# Side-chain replacements in a nanobody against a Prolixibacter barrel protein

The target is a stress responsive alpha/beta barrel protein from Prolixibacter, or possibly one domain of it: MINHTVLFKMKDFDSSSAKKEAIEKLTAALLNLKNEISELKHIEVNQHYTLDAPSFDICLVTHFENIDDLDVYRVHPEHLKVIDLVKELTTERAAVDFNF

The starting binder is a 125-residue nanobody: QVQLVESGGGSVQAGGSLRLSCAASGQTSSIYIMGWFRQAPGKEREGVAALIVSIGGTYYADSVKGRFTVSLDNAKNTVYLQMNSLKPEDTALYYCAATSSRSAMFVFDSDYDYWGQGTQVTVSA

Predicted structure:
Amino acid sequence: MINHTVLFKMKDFDSSSAKKEAIEKLTAALLNLKNEISELKHIEVNQHYTLDAPSFDICLVTHFENIDDLDVYRVHPEHLKVIDLVKELTTERAAVDFNF
Amino acid sequence: QVQLVESGGGSVQAGGSLRLSCAASGQTSSIYIMGWFRQAPGKEREGVAALIVSIGGTYYADSVKGRFTVSLDNAKNTVYLQMNSLKPEDTALYYCAATSSRSAMFVFDSDYDYWGQGTQVTVSA
Repeated sequence: MINHTVLFKMKDFDSSSAKKEAIEKLTAALLNLKNEISELKHIEVNQHYTLDAPSFDICLVTHFENIDDLDVYRVHPEHLKVIDLVKELTTERAAVDFNF
Repeated sequence: QVQLVESGGGSVQAGGSLRLSCAASGQTSSIYIMGWFRQAPGKEREGVAALIVSIGGTYYADSVKGRFTVSLDNAKNTVYLQMNSLKPEDTALYYCAATSSRSAMFVFDSDYDYWGQGTQVTVSA
């Protein structure tokens, strides 16, 4: 199987409340992908335990049967909507793909 | 190493069409995503359109959906951007970009390893 793990760093927001709302919005959009994309076999979305960390804010873990299914996920219409949201809310991204 | 060469830029009146081409050479079999970015004077570079080479899946920015079409000729290692119903706000320097990274996202220019020099598109009112 393929593990696709992504870290996001949120943009600066006017308040901790605004940042928390943005994290929750992105988290909900990511988790909803499991309902829409059959190739997505597993999803986890977790946030850093503090809002003021100097590092990444969100960890996304996804599982796919193979690389072709990961490619189908990446261009899926529902995932493309989430890409637009990621562009709006985040400033940095890192990712790693590995077999397990 | 991959080299990218854009062509097809020029000047047109609003409502017109242009077709951009991007020829890839070198280690092209490793390319995962090919895409188009644009930069207007005084603005940040933005993603316009991209495709995943292996499956032909595409991405379009909202500002160009329904007007622009990205396509690939695998035999020529050439990606095209068909631009229809052009508007003055489409005026920019257009860049072809490519990456071999499977961790890349379509809209993040920092994820692209290879860049062309750009081709100018100018749309007059």

The site combines a helical face of the target with neighboring strands. The helices present hydrophobic V75, L80, I83 and V86 among charged D71, R74, D84 and K87, while the strands contribute R93 and A95. The binder's CDR1 and CDR2 meet the helices, and CDR3 reaches across to the strands. Residues are numbered sequentially along each chain, not by an antibody scheme.

All structures and binding effects here are computed estimates, and none has been measured. Each trial modifies the incumbent, the best design so far, and is compared with it.

## Trial 1: V107I

Once V107I is adopted in CDR3, the binder is predicted to bind about as before. Isoleucine packs against target I83 and K87 as valine does, but the backbone hydrogen bond to K87 disappears. The extra carbon finds no new partner, and the starting design remains the incumbent.

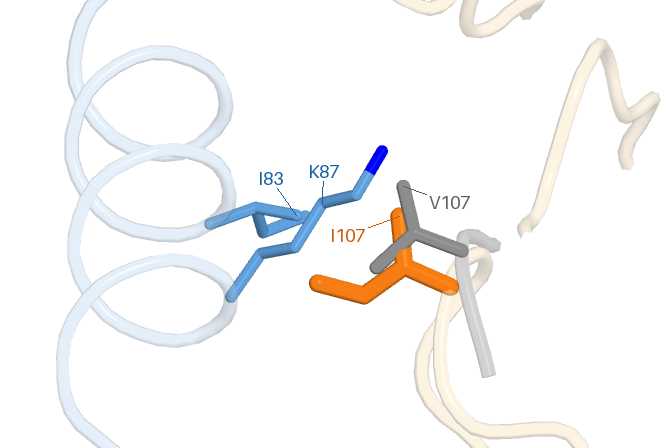
V107I beside target I83 and K87, with the old side chain gray, the new one orange and target residues blue. These views use one predicted model apiece and draw its polar contacts as dashes; the text counts only contacts that most of the models share.

## Trial 2: Y59L and F106V

Under Y59L in CDR2 and F106V in CDR3, the interface is expected to weaken. In the incumbent, Y59 rests on target L80 and hydrogen-bonds to D84, while F106 covers target V75, L80 and I83. The variant cannot be placed with confidence. Removing both rings plausibly leaves this hydrophobic patch poorly covered, although their effects cannot be separated. Neither replacement is kept.

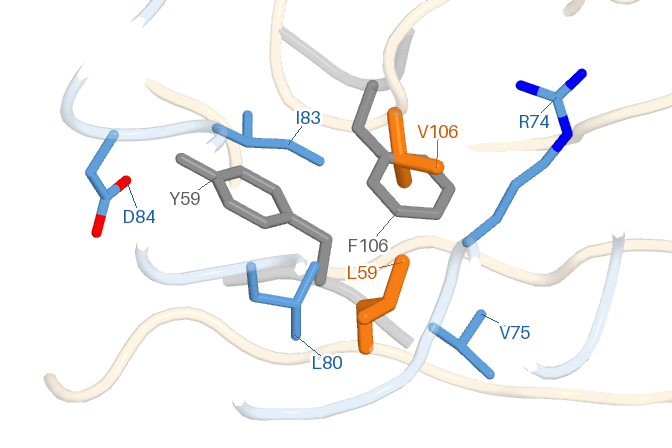
Y59L and F106V with target R74, V75, L80, I83 and D84.

## Trial 3: I52L

Should I52L be adopted in CDR2, the target is predicted to be held more tightly. Isoleucine lies against target R74 and V75, whereas leucine touches D71 and V75. The two side chains have the same size and similar hydrophobicity, so the gain probably reflects shape: leucine branches farther from the backbone and may fit the helix better. This variant becomes the incumbent.

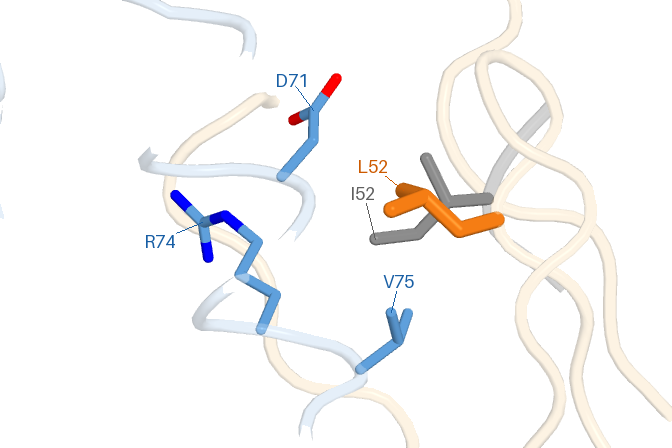
I52L with target D71, R74 and V75.

## Trial 4: L52I and R102K

If the binder is given L52I and the CDR3 replacement R102K, it is expected to bind worse. The first undoes the previous gain. The second alters an arginine that forms a salt bridge with target D71 and a backbone hydrogen bond to R74. Lysine keeps the charge but offers fewer hydrogen-bonding directions. No reliable arrangement of the complex emerges, and the reversal alone could explain a decline, so the cost of lysine is uncertain. The incumbent stays.

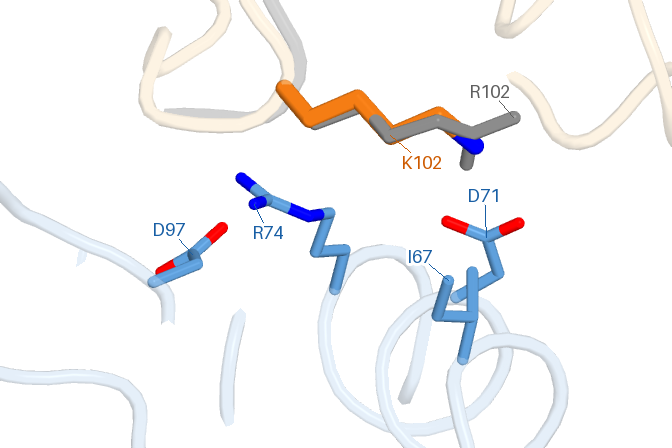
R102K with target I67, D71, R74 and D97.

## Trial 5: Y32R

The CDR1 variant Y32R looks like a wash in the prediction. Tyrosine packs against and hydrogen-bonds to target D71 and R74, whereas arginine makes no lasting contact. Binder L52 gains packing on target R74, which may compensate, but the contacts do not fully explain why the loss costs so little. Y32 is retained.

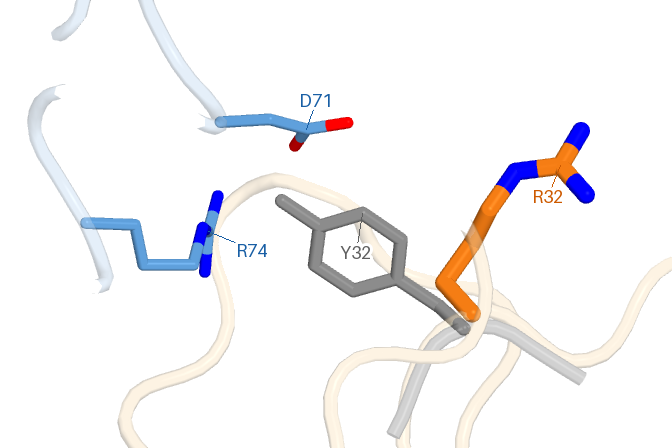
Y32R with target D71 and R74.

## Trial 6: G57L

Once G57L is introduced in CDR2, the binder is predicted to bind far more loosely. Glycine only grazes target V75, and with leucine the binder's placement becomes uncertain. There may be no room for a large side chain, or the loop may need backbone angles that glycine adopts most easily. G57 stays.

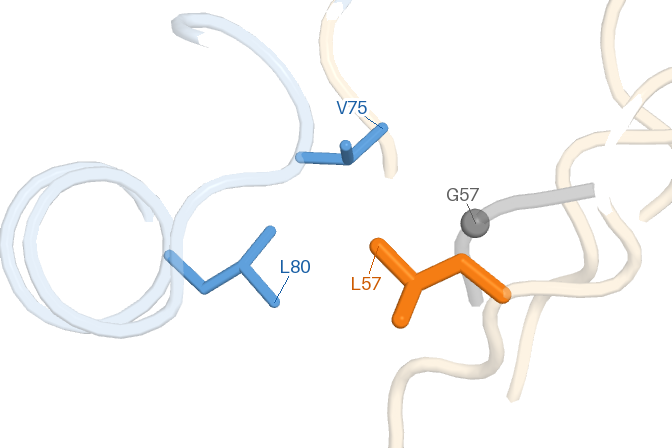
G57L with target V75 and L80.

## Trial 7: Y59A

Under Y59A, the modelled interface becomes weaker. Alanine still touches target L80 but cannot hydrogen-bond to D84. In CDR3, F106 loses its packing on target I83 and V107 its packing on K87, although M105 gains a contact with target F8. The tyrosine thus appears both to supply a polar bond and to help seat the neighboring loop. It is retained.

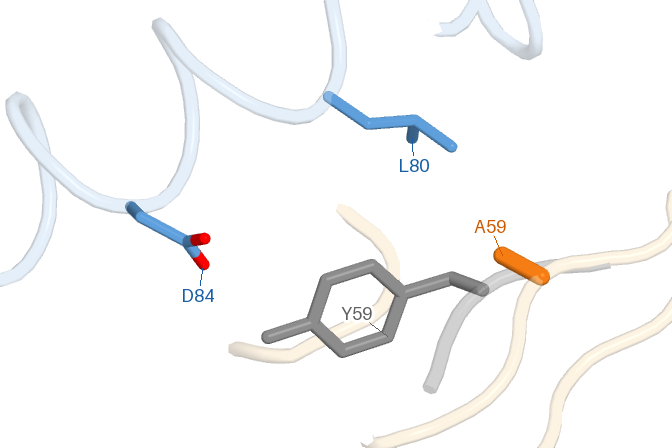
Y59A with target L80 and D84.

## Trial 8: G57E and F106Y

Should G57E and F106Y be adopted, the computed hold on the target is much weaker. The complex has no dependable geometry. Glutamate adds bulk and charge where glycine skims target V75, and tyrosine brings a hydroxyl to the hydrophobic patch of target V75, L80 and I83. Either could be disruptive, and both are dropped.

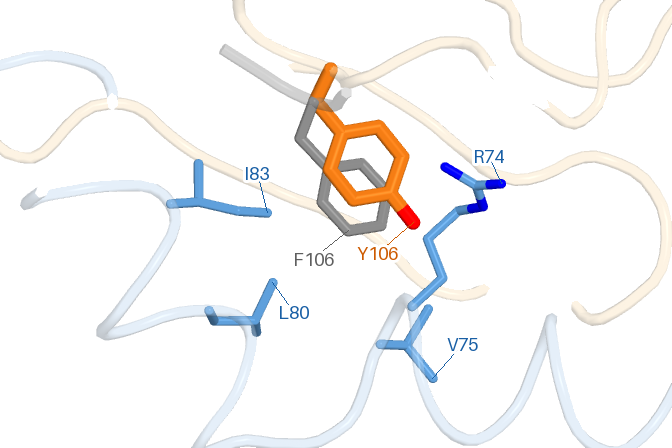
F106Y with target R74, V75, L80 and I83.

## Trial 9: F108L

If the binder is given F108L in CDR3, it is predicted to bind worse. Phenylalanine spans target V86, K87 and R93, but leucine reaches only R93. Binder M105 picks up target V86 without making good the loss. A broad ring seems better able to bridge helix and strand here, and F108 stays.

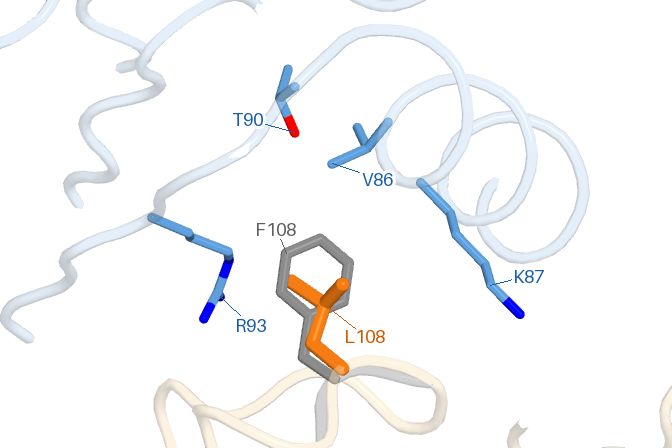
F108L with target V86, K87, T90 and R93.

## Trial 10: F106H

The F106H variant looks like a large step backward in predicted binding. The model no longer settles on a position for the binder. Histidine keeps a flat ring, but a smaller and more polar one, which probably suits target V75, L80 and I83 poorly. This lone replacement shows that position 106 is sensitive in its own right, and phenylalanine is kept.

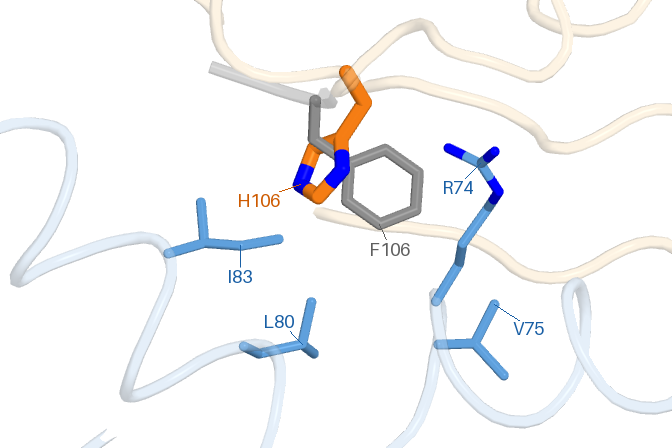
F106H with target R74, V75, L80 and I83.

## Trial 11: M105E

Once M105E is adopted in CDR3, the binder is predicted to bind far more tightly. Glutamate preserves methionine's packing on target I83 and R93 and adds a salt bridge with R74. Elsewhere, binder I55 gains packing on target V75, Y59 gains I83, and S103 hydrogen-bonds to target D97, while V107 loses I83.

Although methionine suggests a hydrophobic site, this position lies between target arginines. An acidic side chain likely succeeds by pairing with that charge while its carbon stem continues to pack. This variant becomes the incumbent.

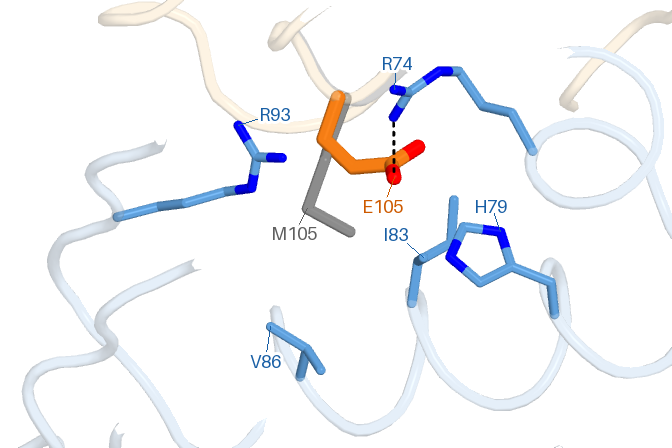
M105E with target R74, H79, I83, V86 and R93.

## Trial 12: Y32R and V107A

Under Y32R and V107A, the interface is expected to become weaker. R32 now forms a salt bridge with target D71, but binder R102 loses its own, suggesting that the arginines compete. A107 still packs on target K87 and gains a backbone hydrogen bond to it.

Binder E105 gains a bond to target H79 and F108 a contact with K87, but S103 loses target D97 and F106 loses I83. Y32R was neutral on an earlier incumbent, which is not enough to pin the decline on V107A. Neither is kept.

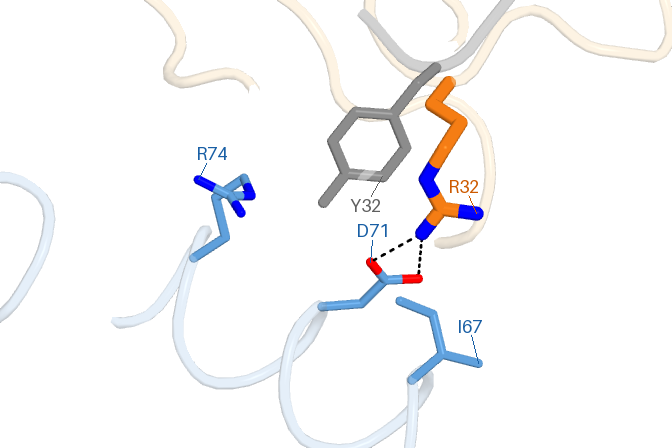
Y32R with target I67, D71 and R74.

## Trial 13: L52Y and F106G

Should L52Y and F106G be adopted, the target is predicted to be held far more weakly. Y52 packs on target R74 and V75 instead of D71 and V75, and binder S54 loses its hydrogen bond to D71. Glycine gives up all of phenylalanine's packing on target R74, V75, L80 and I83. That loss is a plausible cause, though it is not isolated. A new salt bridge from binder E105 to target R93 does not rescue the variant, and the incumbent stands.

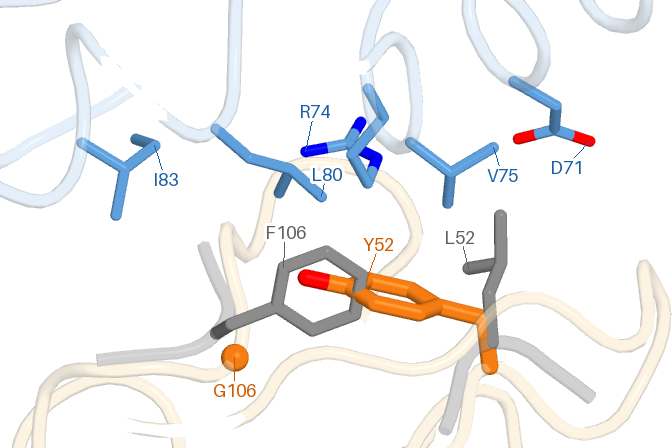
L52Y and F106G with target D71, R74, V75, L80 and I83.

## Trial 14: Y32L and E105Y

If the binder is given Y32L and E105Y, it is expected to bind much worse. L32 loses the hydrogen bonds to target D71 and R74 and only brushes them. Y105 keeps the packing on target I83 and R93 but cannot form the salt bridge with R74. Binder I55 also shifts from target V72's neighbor on the helix, V75, onto V72, and Y59 loses I83. Both replacements remove polar partners of target R74, which may explain the decline. Both are discarded.

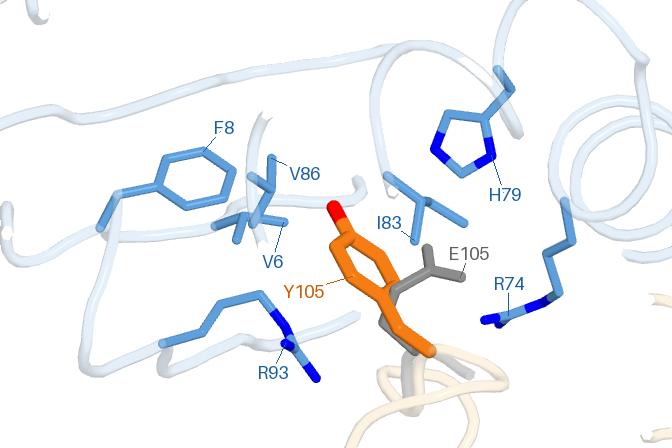
E105Y with target V6, F8, R74, H79, I83, V86 and R93.

## Trial 15: A104H and F108H

The CDR3 variant with A104H and F108H looks like a major setback in the prediction. H104 keeps alanine's backbone hydrogen bond to target R74, and its ring adds no contact. H108 trades packing on target V86 and R93 for packing on T91 and a hydrogen bond to T90. Binder F106 loses target V75. New salt bridges, from binder K65 to target D84 and from E105 to target R93, apparently cannot offset the altered packing. The incumbent is unchanged.

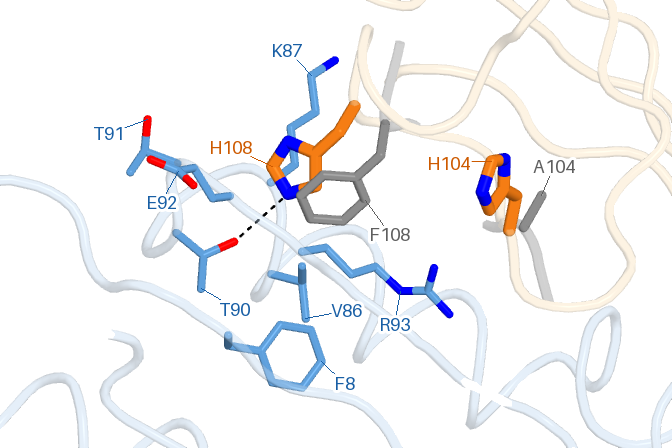
A104H and F108H with target F8, V86, K87, T90, T91, E92 and R93.

## Trial 16: A104R and F108W

Once A104R and F108W are introduced, the binder is predicted to bind far more loosely. R104 makes only the existing backbone bond to target R74. W108 packs on target V86 and K87 but leaves R93. Binder Y59 and F106 both lose target I83, and I55 moves from target V75 to V72. The added bulk may displace the binder, though either replacement could be responsible. Neither is carried forward.

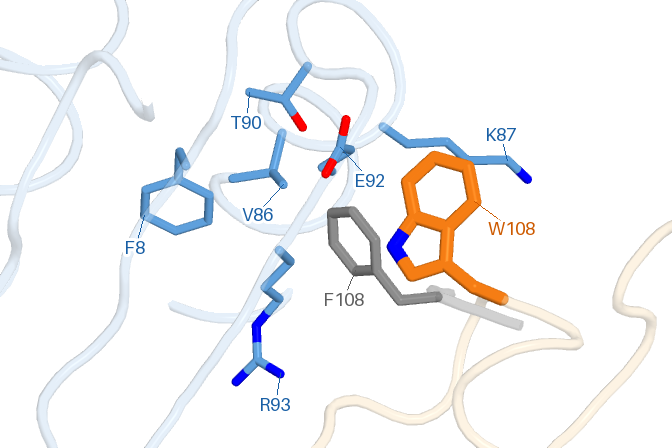
F108W with target F8, V86, K87, T90, E92 and R93.

## Trial 17: S54R and E105H

Under S54R in CDR2 and E105H, the modelled interface becomes much weaker. R54 replaces serine's hydrogen bond to target D71 with salt bridges to D68 and D71. H105 still packs on target I83 and R93 but lacks the salt bridge with R74. As in trial 14, a large decline accompanies the loss of glutamate, consistent with a need for negative charge there, although a harmful effect of R54 is not excluded. The incumbent stays.

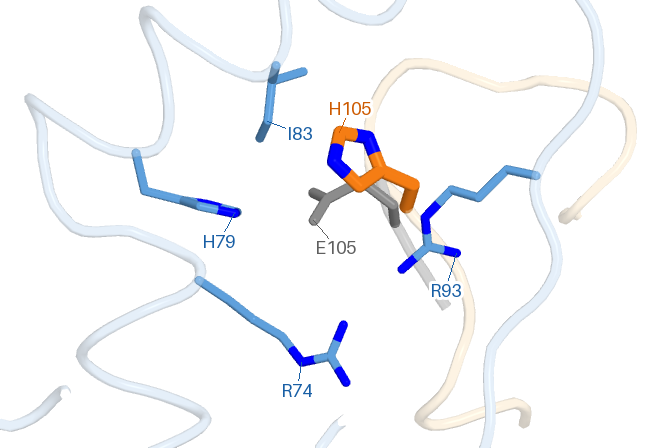
E105H with target R74, H79, I83 and R93.

## Trial 18: V107N and F108Y

Should V107N and F108Y be adopted, the target is predicted to be held more tightly. Valine's packing on target K87 gives way to asparagine packing on I83 and hydrogen-bonding to its backbone. Where phenylalanine touches target V86 and R93, Y108 packs along K87, T91, E92 and R93 and hydrogen-bonds to T90 and the backbone of T91 and E92. Binder E105 also gains a hydrogen bond to target H79.

Tyrosine seems to combine a ring of suitable size with a hydroxyl able to engage this polar edge, but the gain can be credited only to the pair. Both are carried forward.

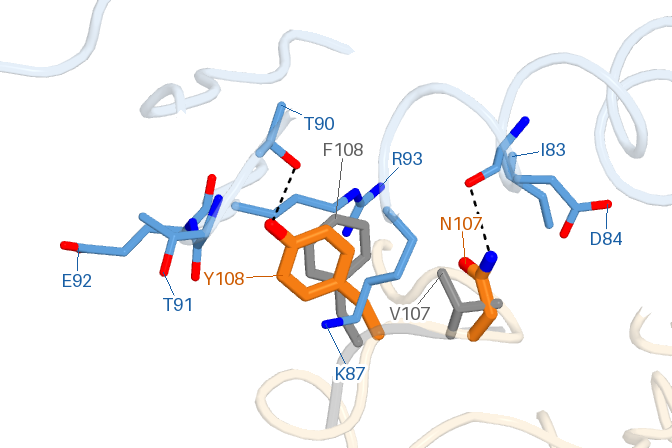
V107N and F108Y with target I83, D84, K87, T90, T91, E92 and R93.

## The resulting design

The best design overall carries I52L, M105E, V107N and F108Y: QVQLVESGGGSVQAGGSLRLSCAASGQTSSIYIMGWFRQAPGKEREGVAALLVSIGGTYYADSVKGRFTVSLDNAKNTVYLQMNSLKPEDTALYYCAATSSRSAEFNYDSDYDYWGQGTQVTVSA

It is predicted to bind far better than the starting nanobody, and its interface is modelled with confidence.

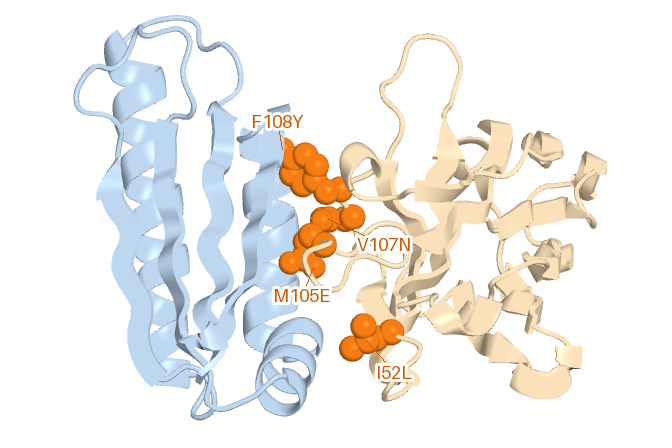
The final complex, with the target pale blue, the binder pale orange and side chains that differ from the start as orange spheres.

## What the predictions favor against this target

The predictions favor aromatic cover for target V75, L80 and I83, supplied by binder F106 and by Y59, whose hydroxyl also reaches target D84. Next to this patch, they favor glutamate at binder position 105, which pairs with target R74 without giving up packing.

Around target D71, leucine is preferred to isoleucine at binder position 52. Binder R102, S54 and Y32 provide polar partners, though Y32 appears replaceable by arginine in one setting. Toward the strands, binder N107 and Y108 together are favored, adding hydrogen bonds to the target backbone while preserving ring packing on target R93.

The predictions argue against a large side chain at binder position 57, a smaller or more polar residue at 106, and trimming the rings at 59 or 108. Enlarging A104 and removing E105 also look unfavorable, although both were tried only alongside other replacements. Extra salt bridges do not appear to compensate for losing the central packing or the charge pair with target R74.